# Minibinder interface with a Eubacteriales 4Fe-4S domain-containing protein

The target was a 4Fe-4S domain-containing protein from Eubacteriales.

Target sequence: MYLNYISLQEIQPCSTVDAKFGIIAGLSDGIKDIMPYINGINPTAVYNQKQGWISFRIRQRIITLYDQELKGVYLLSETDAYEILDYVRDMINDLDSKRDEIVPDYTVAKMPSYVDIYKLLPKTNCRKCGEVTCLAFSGKLLTGMTKMEKCTPIFEESYQIERFEIDQVMALYGYKD

Starting binder: MNFDGYTDEEFKAELTKLLDDFYEKFGLYEPYEYNFLDDLDGLTNEERQDVWNVFEEQYKALQ

The two are predicted to dock like this:
């Protein structure tokens, strides 16, 4: 088999979403070569070839694959986590067996707008970052005129999912080598 | 632009016109994403001006 197993390594409750879980898992084998095939068949996929990851949704869940690691958010339970890991392993092995039937897609996902970042910020307009509004901060972040660290409130534990999602957006813009 | 005396609805209507032009000309800010405008109720005039300037400056940079 292309991917023999995925091992759950960590599961923790999501701090901002009631009754949901975040996970980290290890992959037994490197799977970076299948990512363009995931990108070619999954309309929810966001692929960053330069940094070597692909993210996609399974209903409300967001799964991010690296060459030998998986991160997930919005899982429903530990049981759900094991079921999702088995599903992802099986999906990867199925894609590998069917490479000749799938057109790989190496395109980078559509670049996010200022509104996409704004939706993930606290939206308090607290000015701790030096900007009058959180929307102004989102624009400067995407144009390289500020850094995430200036928004000190987003580093509170309750925003860990939003920080992760903003990091993924910033990687699409090339700010994360 | 000066938003003194505007209601929240009037401010959001002006911003919507700018966002519609963005979508037509550049493919940015698809209309189904406009639900973020609901977060803009109750802004001060300074905050309204800042929001407007963010989009206006982006618009000019893309021309």
């Amino acid at each position: 088999m292309y991917l023999n197993y995925i091992s759950l390594q960590e599961i923790q409750p999501c701090s901002t979403v009631d009754a949901k879980f975040g996970i980290i898992a290890g992959l037994s084998d490197g799977i970076k070569d299948i990512m363009p095939y995931i990108n070619g068949i999954n309309p929810t996929a966001v692929y960053n070839q330069k940094q070597g990851w692909i993210s996609f949704r399974i209903r409300q869940r967001i799964i991010t694959l690296y060459d030998q690691e998986l991160k997930g958010v919005y899982l429903l339970s530990e049981t759900d986590a094991y079921e999702i890991l088995d599903y992802v392993r099986d999906m990867i092995n199925d894609l590998d067996s069917k490479r000749d039937e799938i057109v790989p897609d190496y395109t980078v996902a559509k670049m996010p707008s200022y509104v996409d970042i704004y939706k993930l910020l606290p939206k308090t307009n607290c000015r701790k970052c030096g900007e009058v509004t959180c929307l102004a901060f989102s624009g400067k972040l995407l144009t390289g005129m500020t850094k995430m660290e200036k928004c000190t409130p987003i580093f509170e534990e309750s925003y860990q999912i939003e920080r992760f999602e903003i990091d993924q957006v910033m990687a699409l813009y090339g700010y994360k080598d | 632009m000066n938003f003194d005396g505007y209601t929240d609805e009037e401010f959001k209507a002006e911003l919507t016109k700018l966002l519609d032009d963005f979508y037509e000309k550049f493919g940015l800010y698809e209309p189904y994403e406009y639900n973020f405008l609901d977060d803009l109720d109750g802004l001060t005039n300074e905050e309204r001006q800042d929001v407007w300037n963010v989009f206006e400056e982006q618009y000019k940079a893309l021309q």

All structures and binding outcomes here came from computation, not measurement.

## Binder helices 2 and 3

Step 1 made N35D and E47D in the starting binder, where Asn35 grazed target Lys119 and Glu47 rested on target Thr133. Predicted affinity fell sharply, and the starting binder remained the current lead. No reliable bound arrangement emerged, so the contacts offered no explanation.

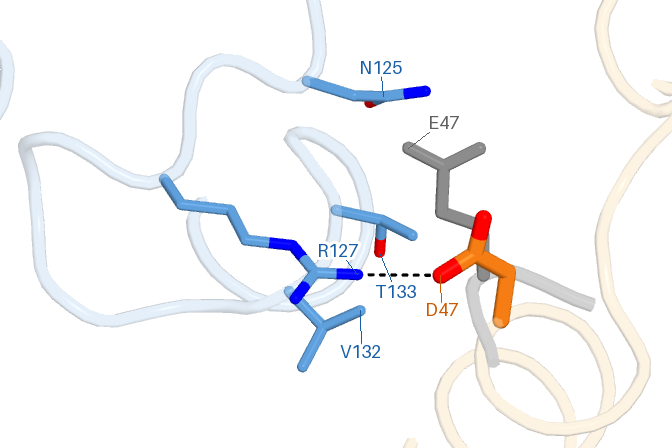
E47D, with the old side chain in gray, the new one in orange, and target Asn125, Arg127, Val132 and Thr133 in blue. These views use one predicted model apiece and draw its polar contacts as dashes; a bond that most other predictions lack is treated as absent in the text.

Step 2 combined F36L and D50N. Binder Phe36 lay against target Val115 and Tyr118, while Asp50 touched target Val132 and hydrogen-bonded to Thr133. With these replacements, binding was expected to be much poorer, and neither was kept. The variant could not be placed confidently; losing the ring or altering the hydrogen bonds may have been responsible.

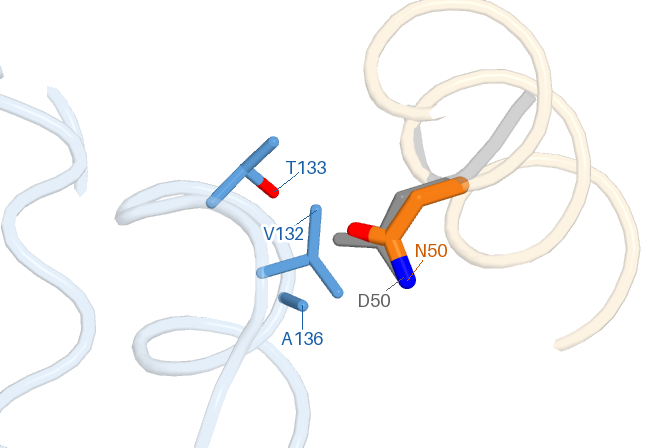
D50N overlaid on the earlier pose, beside target Val132, Thr133 and Ala136.

Step 3 paired E46G with F55R. Binder Glu46 formed a salt bridge with target Arg127 and touched Val132, and Phe55 contacted target Val115 and Leu135. Per the model, the pair greatly lowered affinity, and it was dropped. No dependable pose remained, plausibly because glycine removed the salt bridge and loosened the helix, or because arginine brought charge to a hydrophobic patch.

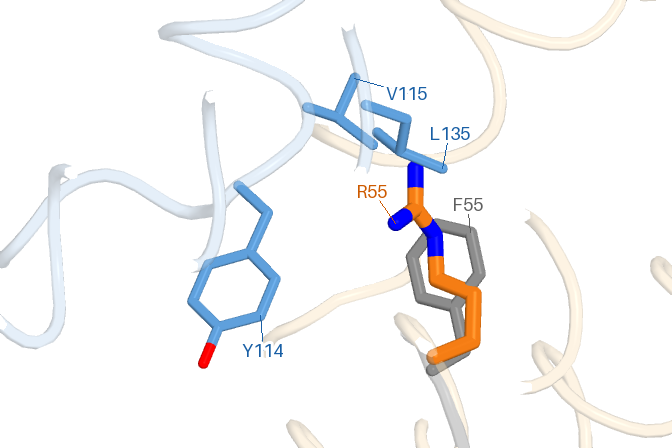
F55R overlaid on the earlier pose, beside target Tyr114, Val115 and Leu135.

Step 4 tried F36L with E46V, replacing the ring on target Val115 and Tyr118 and the acid paired with target Arg127. Here, modelled binding got much worse, and the current lead stood. The binder's placement was uncertain. Both positions had now figured in two losses, though neither had been changed alone.

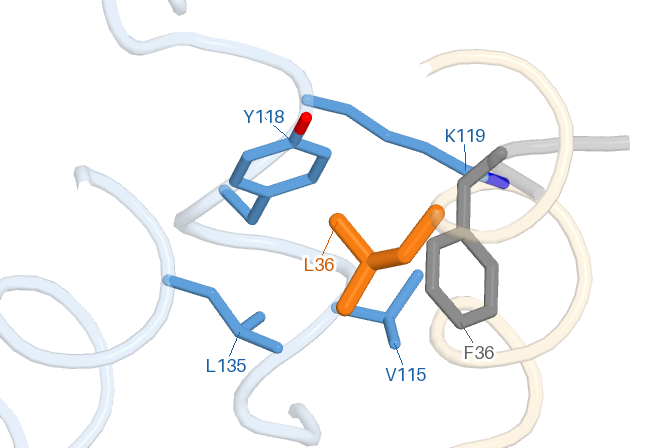
F36L overlaid on the earlier pose, beside target Val115, Tyr118, Lys119 and Leu135.

Step 5 introduced E47Q and D50S. Both binder acids lay against target Thr133, with Asp50 hydrogen-bonding to it. The resulting binder was predicted to grip more firmly and became the current lead. Gln47 also reached target Val132, while Ser50 kept a hydrogen bond to target Thr133 but lost the one to its backbone. Binder Asp39 gained a hydrogen bond to target Tyr118 and left Lys123. Neutral polar side chains may have been easier to bury here than acids.

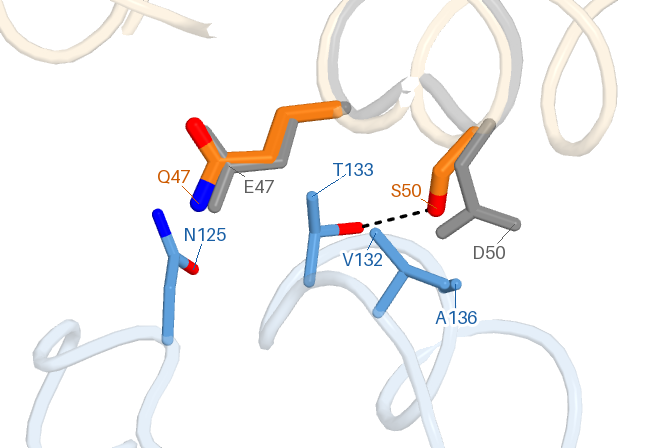
D50S and E47Q near target Asn125, Val132, Thr133 and Ala136, with the old binder overlaid on the new pose.

## The binder's loops and their flanking residues

Step 6 made Y32E and F36Y. Binder Tyr32 had no lasting target contact, and Phe36 sat on target Val115 and Tyr118. The variant behaved as an improved binder in the model and became the current lead. The pose shifted, bringing Tyr36 against target Met111 and Val115, and binder Glu30 against target Lys110. Binder Tyr29 and Glu33 lost contact with target Ser113, and Glu33 moved away from target Asp116. Less repulsion between those acids may have helped, but neither replacement could be credited alone.

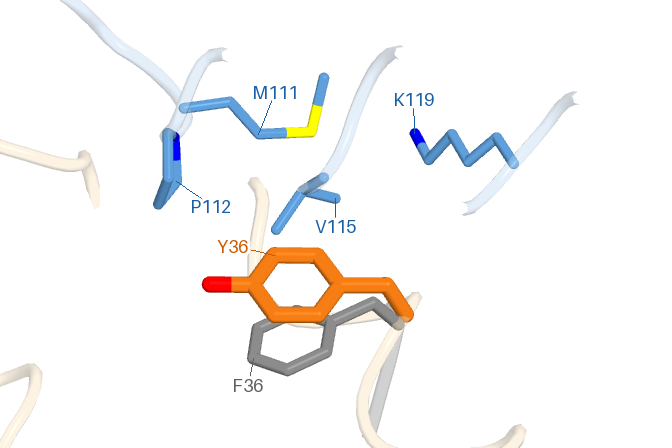
F36Y near target Met111, Pro112, Val115 and Lys119, with the old binder overlaid on the new pose.

Step 7 combined E33D and L43Y. Binder Glu33 leaned on target Lys110, and Leu43 brushed target Asn125. Predicted affinity was roughly retained, so the current lead stayed. In a shifted pose, Tyr43 hydrogen-bonded to target Asn125, and Asp33 formed a salt bridge with target Lys119 but sat near Asp116. The new attractions and the repulsion may have cancelled out.

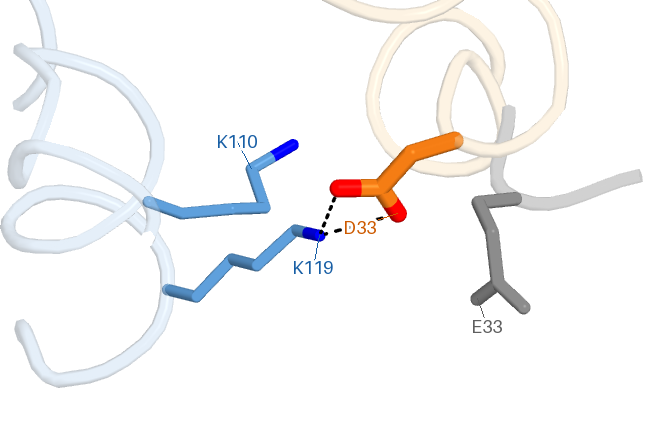
E33D with target Lys110 and Lys119.

Step 8 tried F26W and E30I. Binder Phe26 rested on target Trp53, with its backbone hydrogen-bonded to Asn48. Binder Glu30 lay along target Lys110, and their backbones shared a hydrogen bond. With this pair, binding was expected to be far poorer, and it was not adopted. No trustworthy pose was found. Tryptophan may have been too bulky, or branched isoleucine may have disturbed the loop.

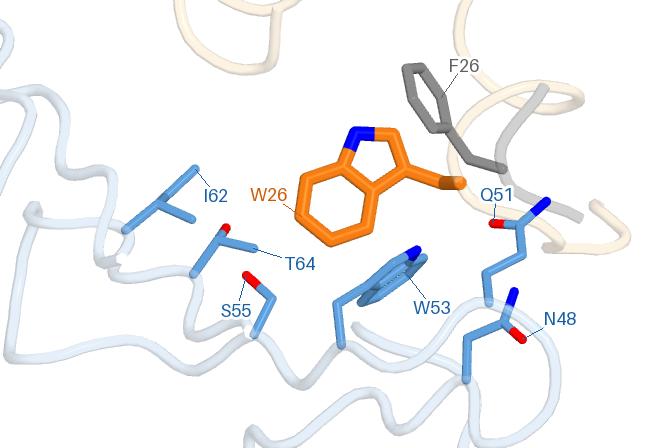
F26W with target Asn48, Gln51, Trp53 and Ile62.

Step 9 paired K25E with T44D. The backbone of binder Lys25 hydrogen-bonded to target Gln51, whereas Thr44 had no regular partner. Per the model, affinity dropped steeply, and both were discarded. Glu25 made no steady contact, Asp44 only grazed target Arg127, and binder Glu30 no longer packed against target Lys110. Extra negative charge on an already acidic binder might have hurt, but these small contact changes hardly explained so large a loss.

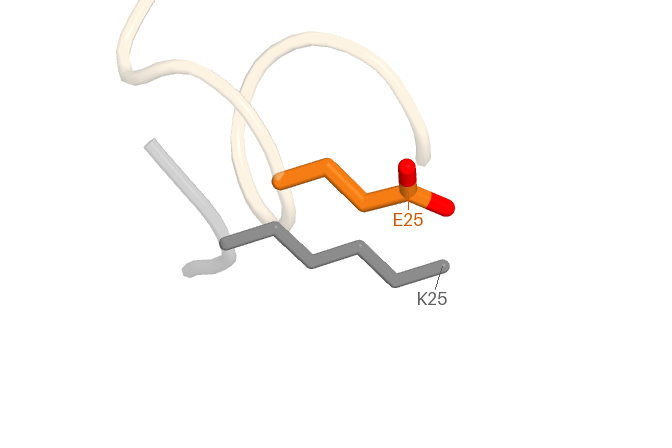
K25E, with no target residue near enough to draw.

## Helix 3 and the contacts around the target's strands

Step 10 introduced E57P and Q58Y. Binder Glu57 formed a salt bridge with target Arg57 and touched Tyr74, while Gln58 skimmed target Val46, Ile62 and Tyr114. Modelled binding got much worse, leaving the current lead in place. The pose moved, Pro57 had no stable contact, and Tyr58 just reached target Thr143 and Met145. Besides removing the salt bridge, proline probably distorted helix 3.

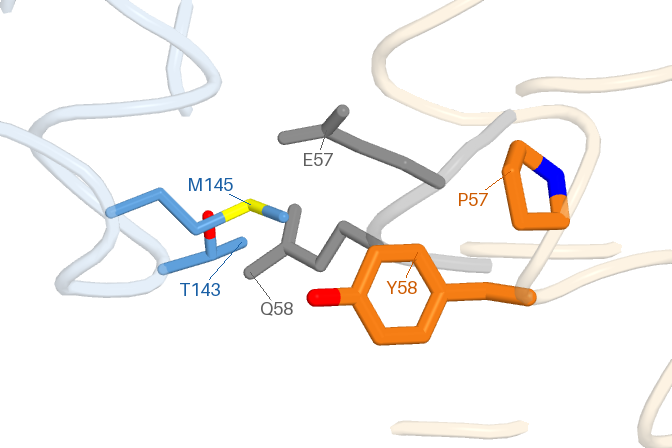
Q58Y and E57P with target Thr143 and Met145, the old binder overlaid on the new pose.

Step 11 made L28M and F55I. Binder Leu28 nestled against target Val46 and Trp53, and Phe55 against target Tyr114 and Leu135. This yielded a binder predicted to grip far less firmly, which was set aside. Met28 only brushed target Met111. Ile55 kept target Tyr114, but both it and binder Val54 lost target Leu135. Two hydrophobic patches seemed to have loosened at once.

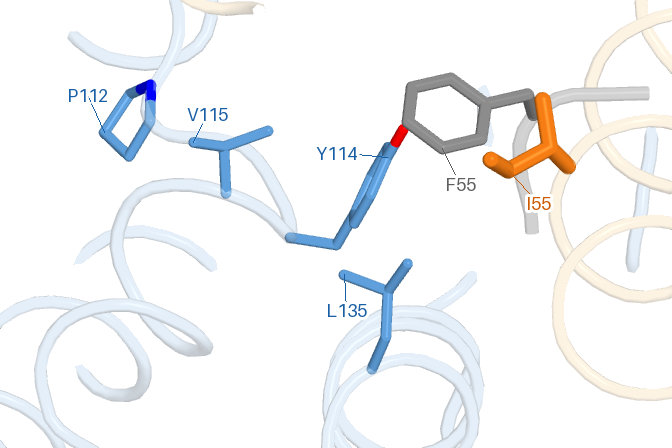
F55I with target Pro112, Tyr114, Val115 and Leu135.

Step 12 combined E57Y and L62F. Binder Glu57 engaged target Arg57 and Tyr74, and Leu62 lay on target Trp53. The variant behaved as a severely compromised binder in the model and was dropped. As the pose shifted, Tyr57 met target Thr16, Val17 and Tyr74, while Phe62 only skimmed target Lys71 and Val73. Binder Ser50 and Val54 lost packing on target Thr133 and Leu135, respectively. The new contacts apparently could not make up for the lost salt bridge and packing.

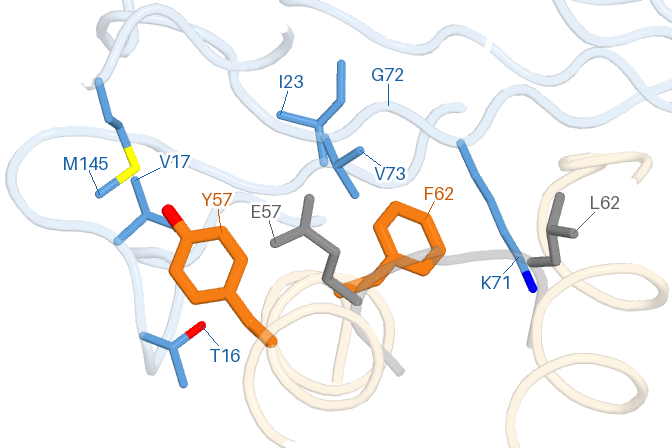
E57Y and L62F with target Thr16, Val17, Lys71 and Val73.

Step 13 tried F26I and L28M, changing two binder residues that lay on target Trp53. Predicted affinity was greatly diminished, and the current lead held. The binder took a different pose, with Ile26 scarcely reaching target Trp53 and Met28 lying on target Met111 and Ser113. In both variants carrying it, Met28 left target Val46 and Trp53, suggesting that leucine's shape suited that patch better.

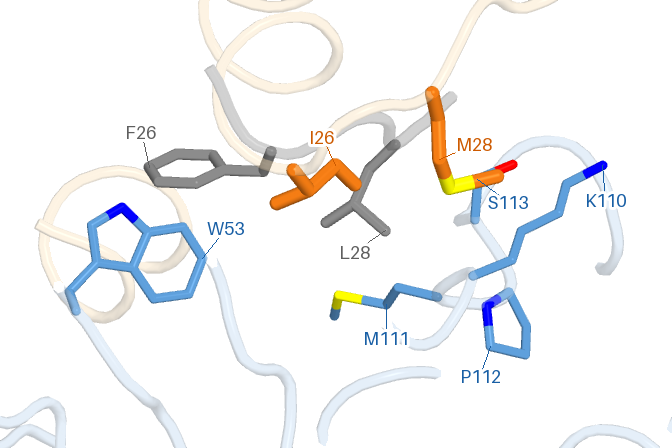
L28M and F26I with target Trp53, Met111 and Ser113, the old binder overlaid on the new pose.

Step 14 paired D39P with L62V. Binder Asp39 contacted target Tyr118 and Lys123, and Leu62 touched target Trp53. With these replacements, binding was expected to be much poorer, and neither was carried forward. In a shifted pose, Pro39 kept only target Tyr118, and Val62 met target Val73 instead of Trp53. Proline may have strained helix 2, and valine may have fitted the tryptophan less well than leucine.

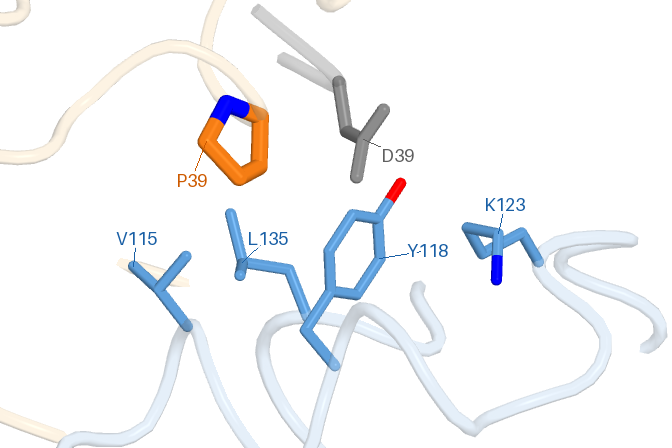
D39P with target Val115, Tyr118, Lys123 and Leu135.

Step 15 introduced V51Q and E57L. Binder Val51 sat against target Thr133 and Leu135, and Glu57 paired with target Arg57. Per the model, the pair lowered affinity drastically, and it was rejected. No convincing pose emerged. Glutamine would put a larger, polar group against target Leu135, and leucine, like proline and tyrosine at binder position 57, could not form the salt bridge.

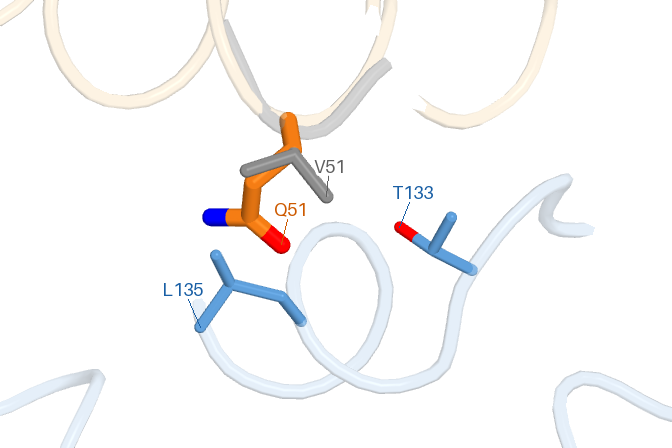
V51Q overlaid on the earlier pose, beside target Thr133 and Leu135.

Step 16 made F26M and F55M. The ring of binder Phe26 lay on target Trp53, and that of Phe55 on target Tyr114 and Leu135. Computed binding got far worse, and the current lead was kept. The pose shifted, yet both methionines retained those partners, and Met26 added target Val46. The contacts therefore did not explain the loss; rigid rings perhaps packed better than flexible chains.

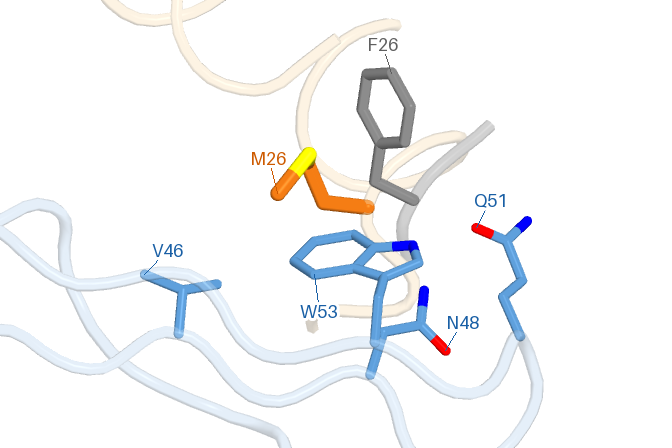
F26M with target Val46, Asn48, Gln51 and Trp53.

## The whole interface

The best design came from step 6 and carried Y32E, F36Y, E47Q and D50S. It was predicted to bind far better than the starting binder, with a confidently modelled interface.

Final binder: MNFDGYTDEEFKAELTKLLDDFYEKFGLYEPEEYNYLDDLDGLTNEQRQSVWNVFEEQYKALQ

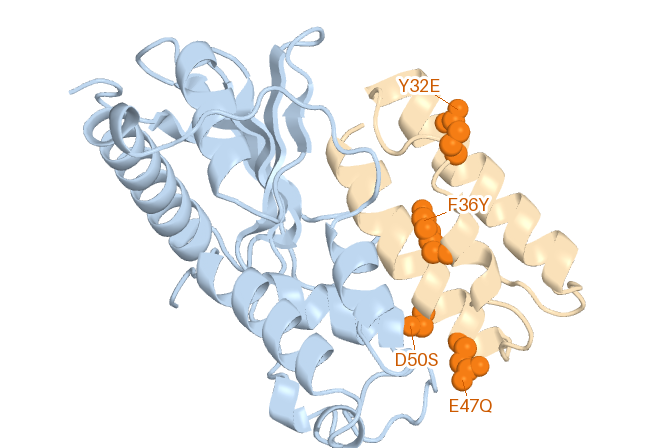
The final complex, with the target in pale blue, the binder in pale orange, and side chains differing from the start as orange spheres.

The predictions favored two hydrophobic anchors: binder Phe26, Leu28 and Leu62 around target Trp53, and binder Val51, Val54 and Phe55 around target Leu135. Between them, binder Tyr29 and Glu30 made backbone hydrogen bonds to target Ala109 and Lys110. The model also favored an aromatic ring at binder position 36 against target Val115, neutral polar side chains at 47 and 50 beside target Thr133, and glutamates at 46 and 57 facing target Arg127 and Arg57.

Because replacements came in pairs, these preferences remained inferences. The predictions argued against proline in the contacting helices, polar or charged groups against target Leu135, removing either salt bridge, and reshaping the anchoring phenylalanines and leucines, even with other hydrophobic residues.